The target is an ABM domain-containing protein from a Rubrobacteraceae bacterium.

Target sequence (residues written without a prefix): MFARVTQLDVRPERLHEGHREIEEHVIPALRMQVGYSGGLLLANPGGGKMLAVSLWEDEQKMHATDEASHWFRVFGADVTEGTVTDVENYEVYQARLTHPEP

Starting antibody Fv (heavy chain H:, light chain L:, each numbered sequentially): VH: EVQLVESGGGLVQPGGSLRLSCAASGFTSSRDSANWVRQAPGKGLEWVSYISANGRETYYADSVKGRFTISRDNAKNSLYLQMNSLRAEDTAVYYCARSNFSFSPGGLTDLITYWGQGTLVTVSS VL: DIVMTQSPLSLPVTPGEPASISCRSSQSLDGVVVVNFVDWYLQKPGQSPQLLIYLVSNRASGVPDRFSGSGSGTDFTLKISRVEAEDVGVYYCMQSLGKYTFGQGTRLEIK

All structures and changes in binding described here come from computation, and none has been measured.

The first variant, H:R31->L/H:D110->E/L:L97->F, ranks lower than the starting design. In that design, H:R31 of CDR-H1 forms a salt bridge with E21 while lying near the like-charged R14, and H:D110 of CDR-H3 rests against W71. L:L97 of CDR-L3 contacts E67 and A68 and hydrogen bonds to W71 through its backbone. The edits remove a charge and enlarge side chains near W71, but the variant cannot be placed reliably on the target, and no single edit can be blamed. The starting design remains the reference, against which the next variant is judged.

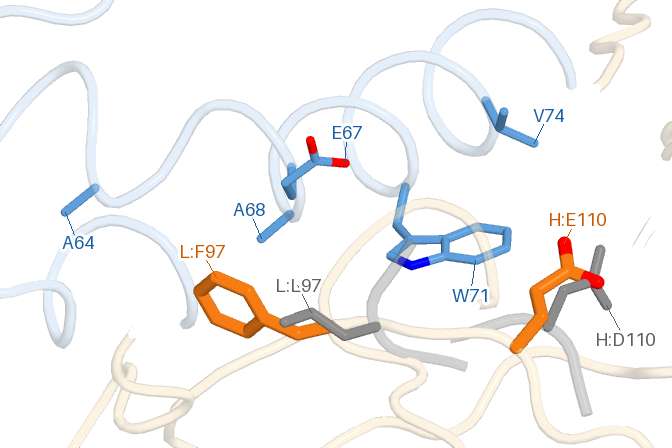
L:L97->F and H:D110->E near E67, A68 and W71, with old side chains in gray, new ones in orange and target residues in blue. Only one of the repeated predictions is pictured each time, with dashes for its possible hydrogen bonds; only those that persist from model to model count as bonds in the text.

H:Y50->S/H:E57->K, in CDR-H2, is predicted to impair binding. In the reference, the H:Y50 ring lies against W71 and V74, while H:E57 touches V84 and hydrogen bonds to its backbone. Serine offers far less surface than tyrosine, and lysine cannot accept a hydrogen bond as a carboxylate does. Either could matter, but the variant's pose is too uncertain to tell, and neither edit is kept.

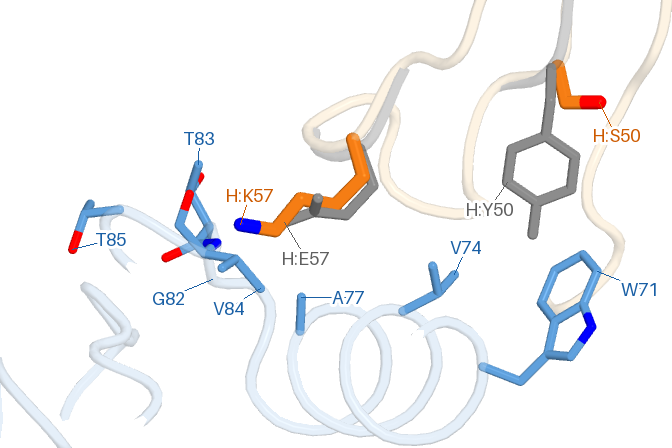
H:E57->K and H:Y50->S near W71, V74 and V84, with the variant laid onto the reference pose.

With H:N54->S, also in CDR-H2, the predicted effect is positive. The asparagine hydrogen bonds to the backbone of A77, whereas the serine uses its own backbone to bond to D78. Elsewhere, H:R31 gains a hydrogen bond to the D78 backbone, H:E57 reaches T83, and the framework residue L:I2 meets E67. The smaller side chain may let the loop settle better against the end of the target helix. This variant becomes the reference.

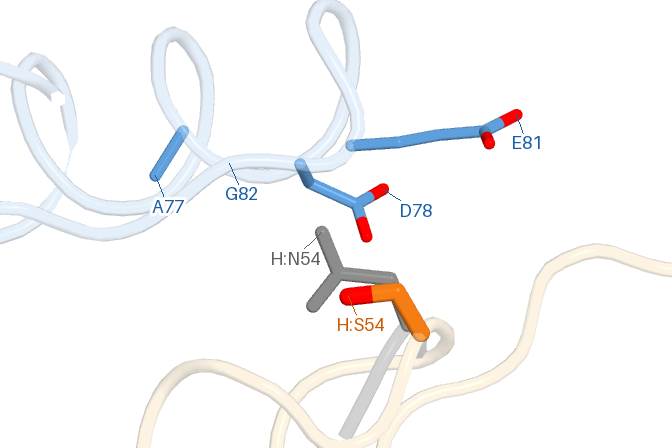
H:N54->S beside A77, D78 and E81.

H:G107->L/L:L97->W ranks far lower. H:G107, in CDR-H3, only grazes A29 and F72, while L:L97 sits against E67 and A68 with its backbone bonded to W71. Both edits add considerable bulk, and no dependable pose emerges. Crowding is a plausible cause, though it cannot be assigned to either site, and the pair is discarded.

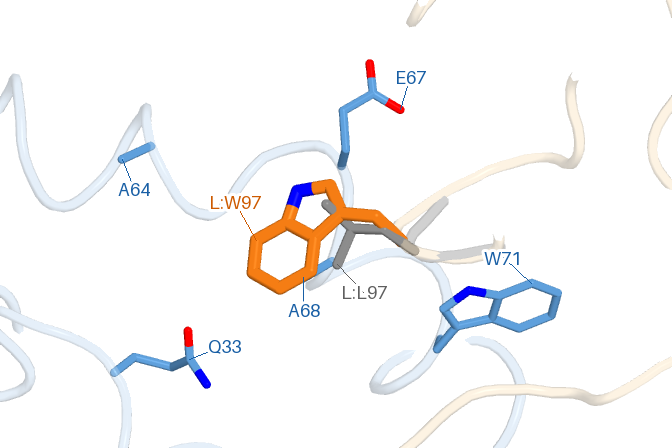
L:L97->W among A64, E67, A68 and W71.

H:R56->K/L:G98->N is predicted to improve binding greatly. In CDR-H2, the lysine does what the arginine did, contacting E81 and G82 and hydrogen bonding to the E81 backbone. In CDR-L3, the glycine's backbone bond to W71 gives way to an asparagine that hydrogen bonds to E67 and lies against both E67 and H70. H:S52 also gains contact with D78, while H:R31 loses its hydrogen bond and salt bridge to that residue. An amide suits this polar patch, but the edits are tested only together and must share the credit. Both enter the reference.

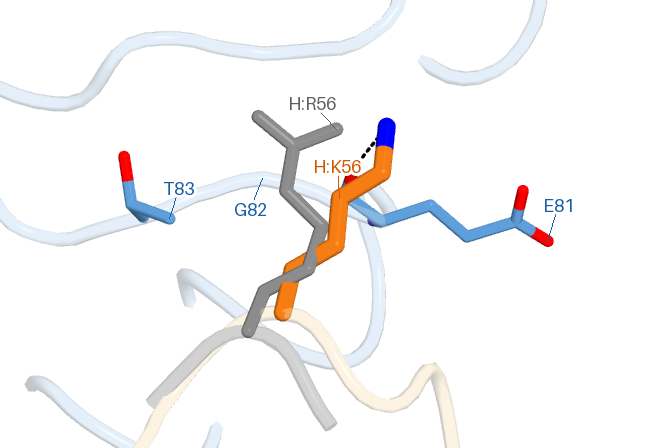
H:R56->K beside E81, G82 and T83.

L:S96->D, in CDR-L3, ranks higher and is carried forward. Serine and aspartate make the same backbone hydrogen bond to W71, and the only other difference is the loss of a bond between the H:G106 backbone and Q33. The contacts therefore do not explain the gain, which may arise from charge or from the conformation of the loop.

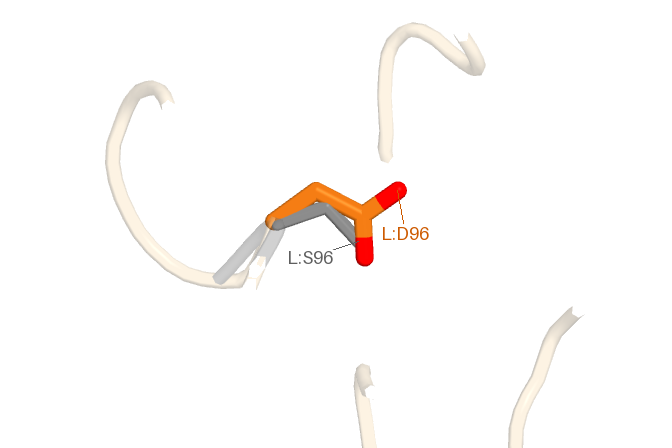
L:S96->D, with no target residue close enough to be drawn.

Changing the same position again, L:D96->N has a negative predicted effect. The backbone bond to W71 persists, and H:R31 now lies near the like-charged R14. Asparagine is almost the same shape as aspartate, so the advantage of aspartate over both neutral residues suggests an indirect role for its charge. L:D96 stays.

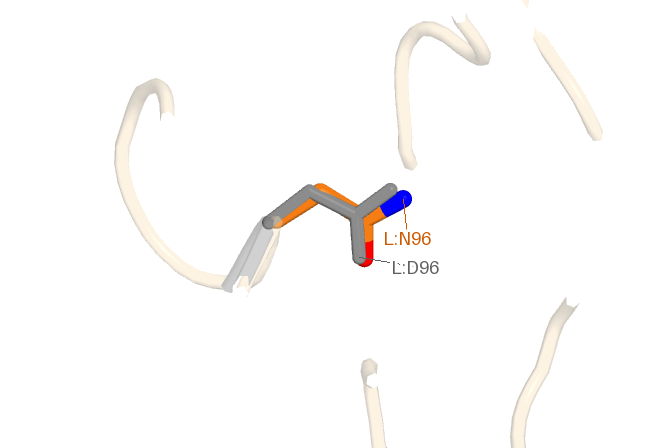
L:D96->N, with no target residue near enough to appear.

H:E57->D is predicted to impair binding. Glutamate lies along T83 and V84 and hydrogen bonds to the V84 backbone. Aspartate keeps that bond and the T83 contact but otherwise touches A77 instead of V84, and the backbones of H:A53 and H:S54 lose their bonds to D78. Reaching the target strand with a shorter side chain may pull CDR-H2 out of position, and the glutamate is retained.

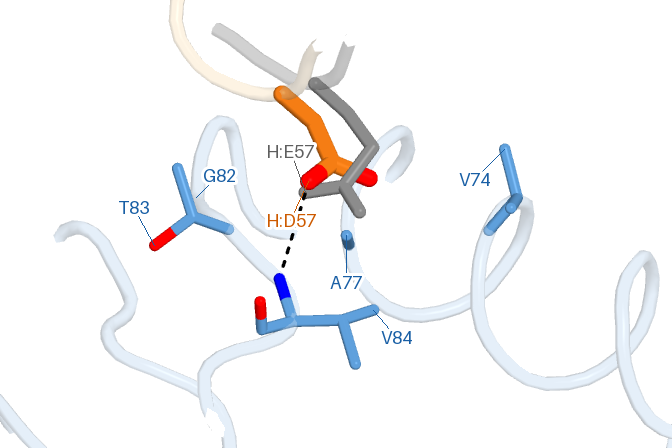
H:E57->D near A77, T83 and V84.

H:S54->R also ranks lower than the reference. Serine bonds to D78 through its backbone and touches E81. Arginine preserves these interactions, bonds to the D78 backbone and forms salt bridges with D78 and E81. However, it also approaches the positive R14, while H:A53 loses its bond to D78 and H:K56, now touching T83, loses its bond to the E81 backbone. The salt bridges apparently do not repay the repulsion and the disturbance of the loop. Serine, the smallest residue tried here, is kept.

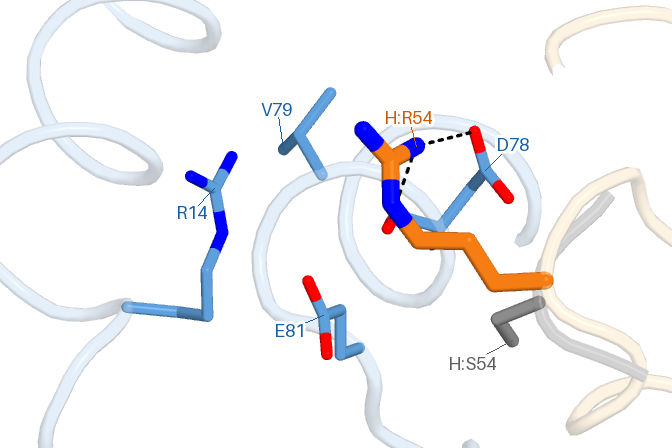
H:S54->R among R14, D78 and E81.

For H:G107->K, the predicted effect is strongly negative, and the edit is dropped. Where glycine brushes A29 and F72, lysine brushes only A29. H:S54 gains a hydrogen bond to D78 and L:I2 leaves E67, but these shifts hardly account for so large a change. CDR-H3 may need the compactness or backbone freedom of glycine, which would also fit the earlier variant with leucine here.

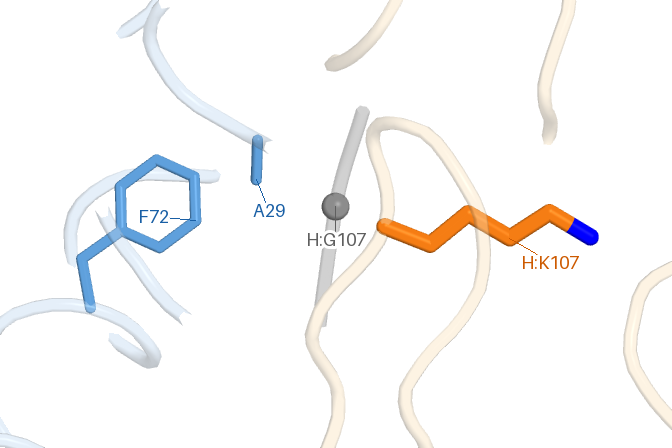
H:G107->K beside A29 and F72.

H:P105->R, in the same loop, ranks far lower and is likewise set aside. Proline rests against M32, which arginine scarcely reaches. L:Q27 gains a hydrogen bond to E67 as L:I2 loses contact with it. A rigid, nonpolar ring is a natural partner for methionine, and a flexible, charged side chain probably sacrifices both that fit and a restraint on the loop.

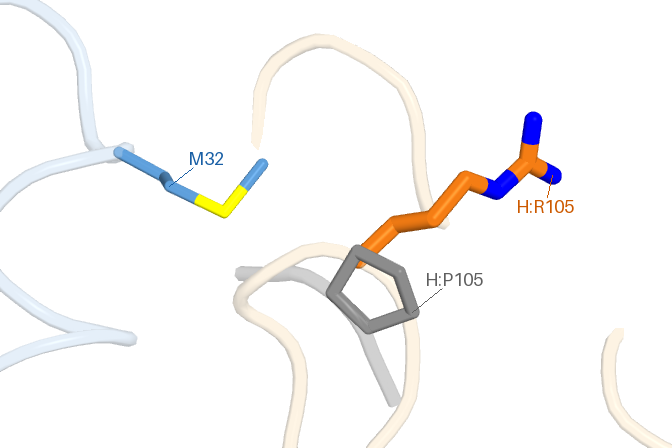
H:P105->R next to M32.

H:E57->D/H:F103->L is predicted to impair binding severely, so the reference stands. There, H:E57 engages T83 and V84, and the H:F103 ring of CDR-H3 lies against H25 and F75. The variant's contacts cannot be modelled with confidence. Since H:E57->D alone has a milder effect on the same reference, losing the aromatic ring probably adds to the cost, at least in this combination.

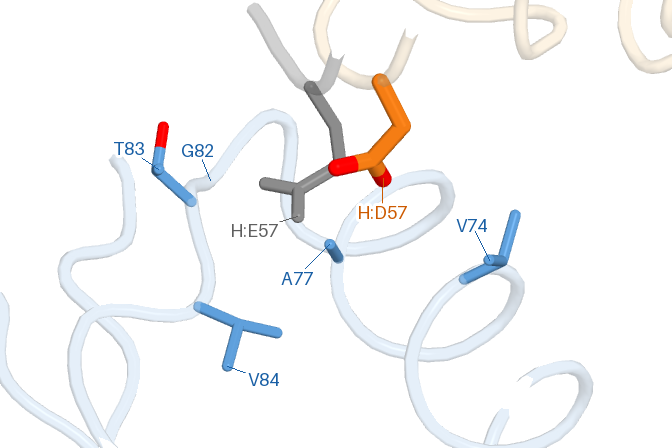
H:E57->D beside V74, A77, T83 and V84.

The predicted effect of H:Y50->M is also strongly negative. Tyrosine spans W71 and V74, whereas methionine reaches only W71. Beyond the edited site, the H:S54 backbone loses its bond to D78 and L:I2 parts from E67. Hydrophobicity alone seems insufficient, and the breadth of the ring may be what covers this face of the helix, consistent with the earlier serine variant. The tyrosine is retained.

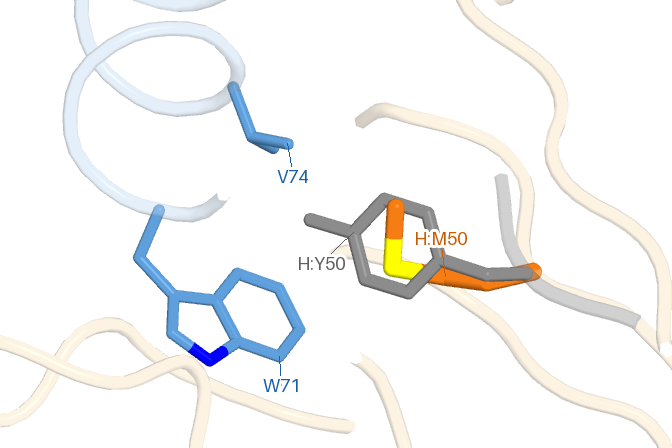
H:Y50->M against W71 and V74.

H:Y59->V/H:G107->I ranks far lower. In CDR-H2, H:Y59 touches H70 and V74, and valine keeps only H70. Isoleucine at H:107 grazes A29 and no longer meets F72. New contacts of H:F101 with W71 and of L:V32 with M32 evidently do not compensate. The result agrees with the other replacements of H:G107, but the separate cost of shortening H:Y59 is unknown. Neither edit is adopted.

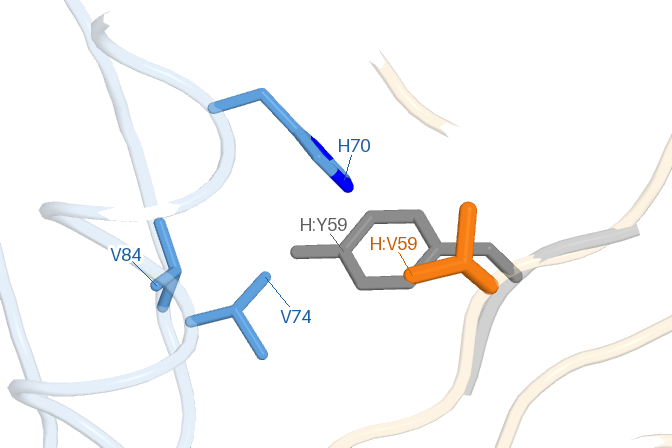
H:Y59->V near H70, V74 and V84.

L:V32->G/L:V33->S/L:K99->L is predicted to improve binding. In the reference, both CDR-L1 valines make only glancing contact with Q33. The new glycine forms a backbone-to-backbone hydrogen bond with V34, and the serine settles against Q33. In CDR-L3, leucine contacts H70 just as lysine did, and in the heavy chain H:S54 gains a hydrogen bond to D78. Removing the branched side chains may let CDR-L1 approach the target loop, although no edit is isolated. All three are kept.

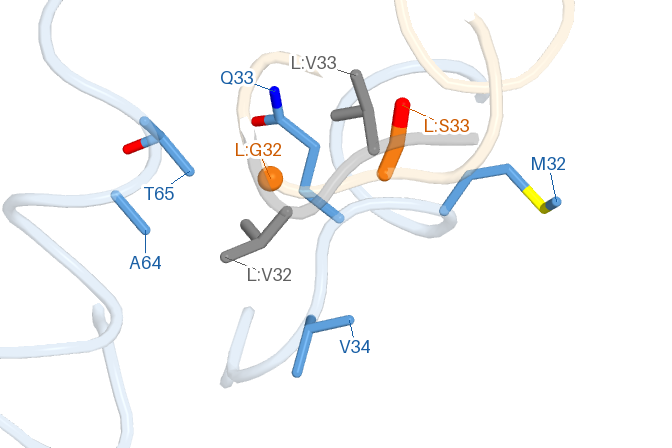
L:V32->G and L:V33->S beside M32, Q33 and V34.

This last variant is the best overall and ranks far higher than the starting design, with a confidently predicted interface. It carries H:N54->S/H:R56->K/L:V32->G/L:V33->S/L:S96->D/L:G98->N/L:K99->L.

Final sequence: VH: EVQLVESGGGLVQPGGSLRLSCAASGFTSSRDSANWVRQAPGKGLEWVSYISASGKETYYADSVKGRFTISRDNAKNSLYLQMNSLRAEDTAVYYCARSNFSFSPGGLTDLITYWGQGTLVTVSS VL: DIVMTQSPLSLPVTPGEPASISCRSSQSLDGGSVVNFVDWYLQKPGQSPQLLIYLVSNRASGVPDRFSGSGSGTDFTLKISRVEAEDVGVYYCMQDLNLYTFGQGTRLEIK

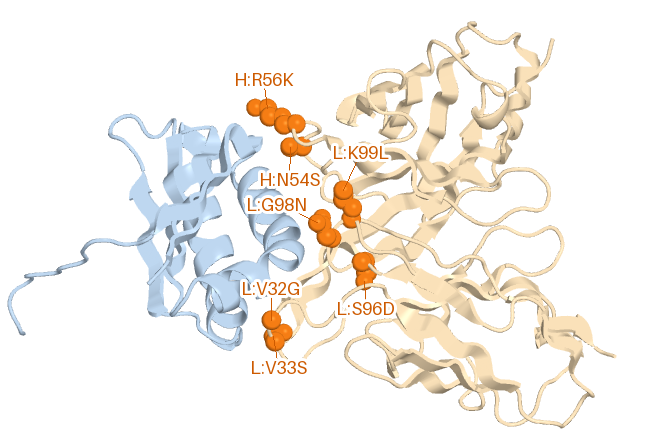
The final complex, with the target in pale blue, the binder in pale orange and side chains that differ from the start as orange spheres.

For this target, the predictions favor a binder that covers the helical surface around W71, V74 and F75 with aromatic and other nonpolar side chains. H:Y50, H:Y59, H:F101, H:F103 and H:L108 supply that cover, with the most direct evidence for the ring at H:50. H:T109 and the CDR-L3 backbone add hydrogen bonds to W71. CDR-H3 is favored with proline at H:105, against M32, and glycine at H:107.

Around this core, the predictions favor polar residues of well-matched size: serine at H:54 beside D78, glutamate at H:57 to reach the V84 backbone, and aspartate at L:96, whose role appears indirect. Lysine at H:56 with asparagine at L:98 is supported only as a pair, and small residues at L:32 and L:33 only together with leucine at L:99. The predictions argue against adding a side chain at H:107, shortening H:57, trimming the aromatic core, or placing long positive residues at H:54 and H:105. Larger aromatics at L:97 are also doubtful, though they are tested only alongside other edits.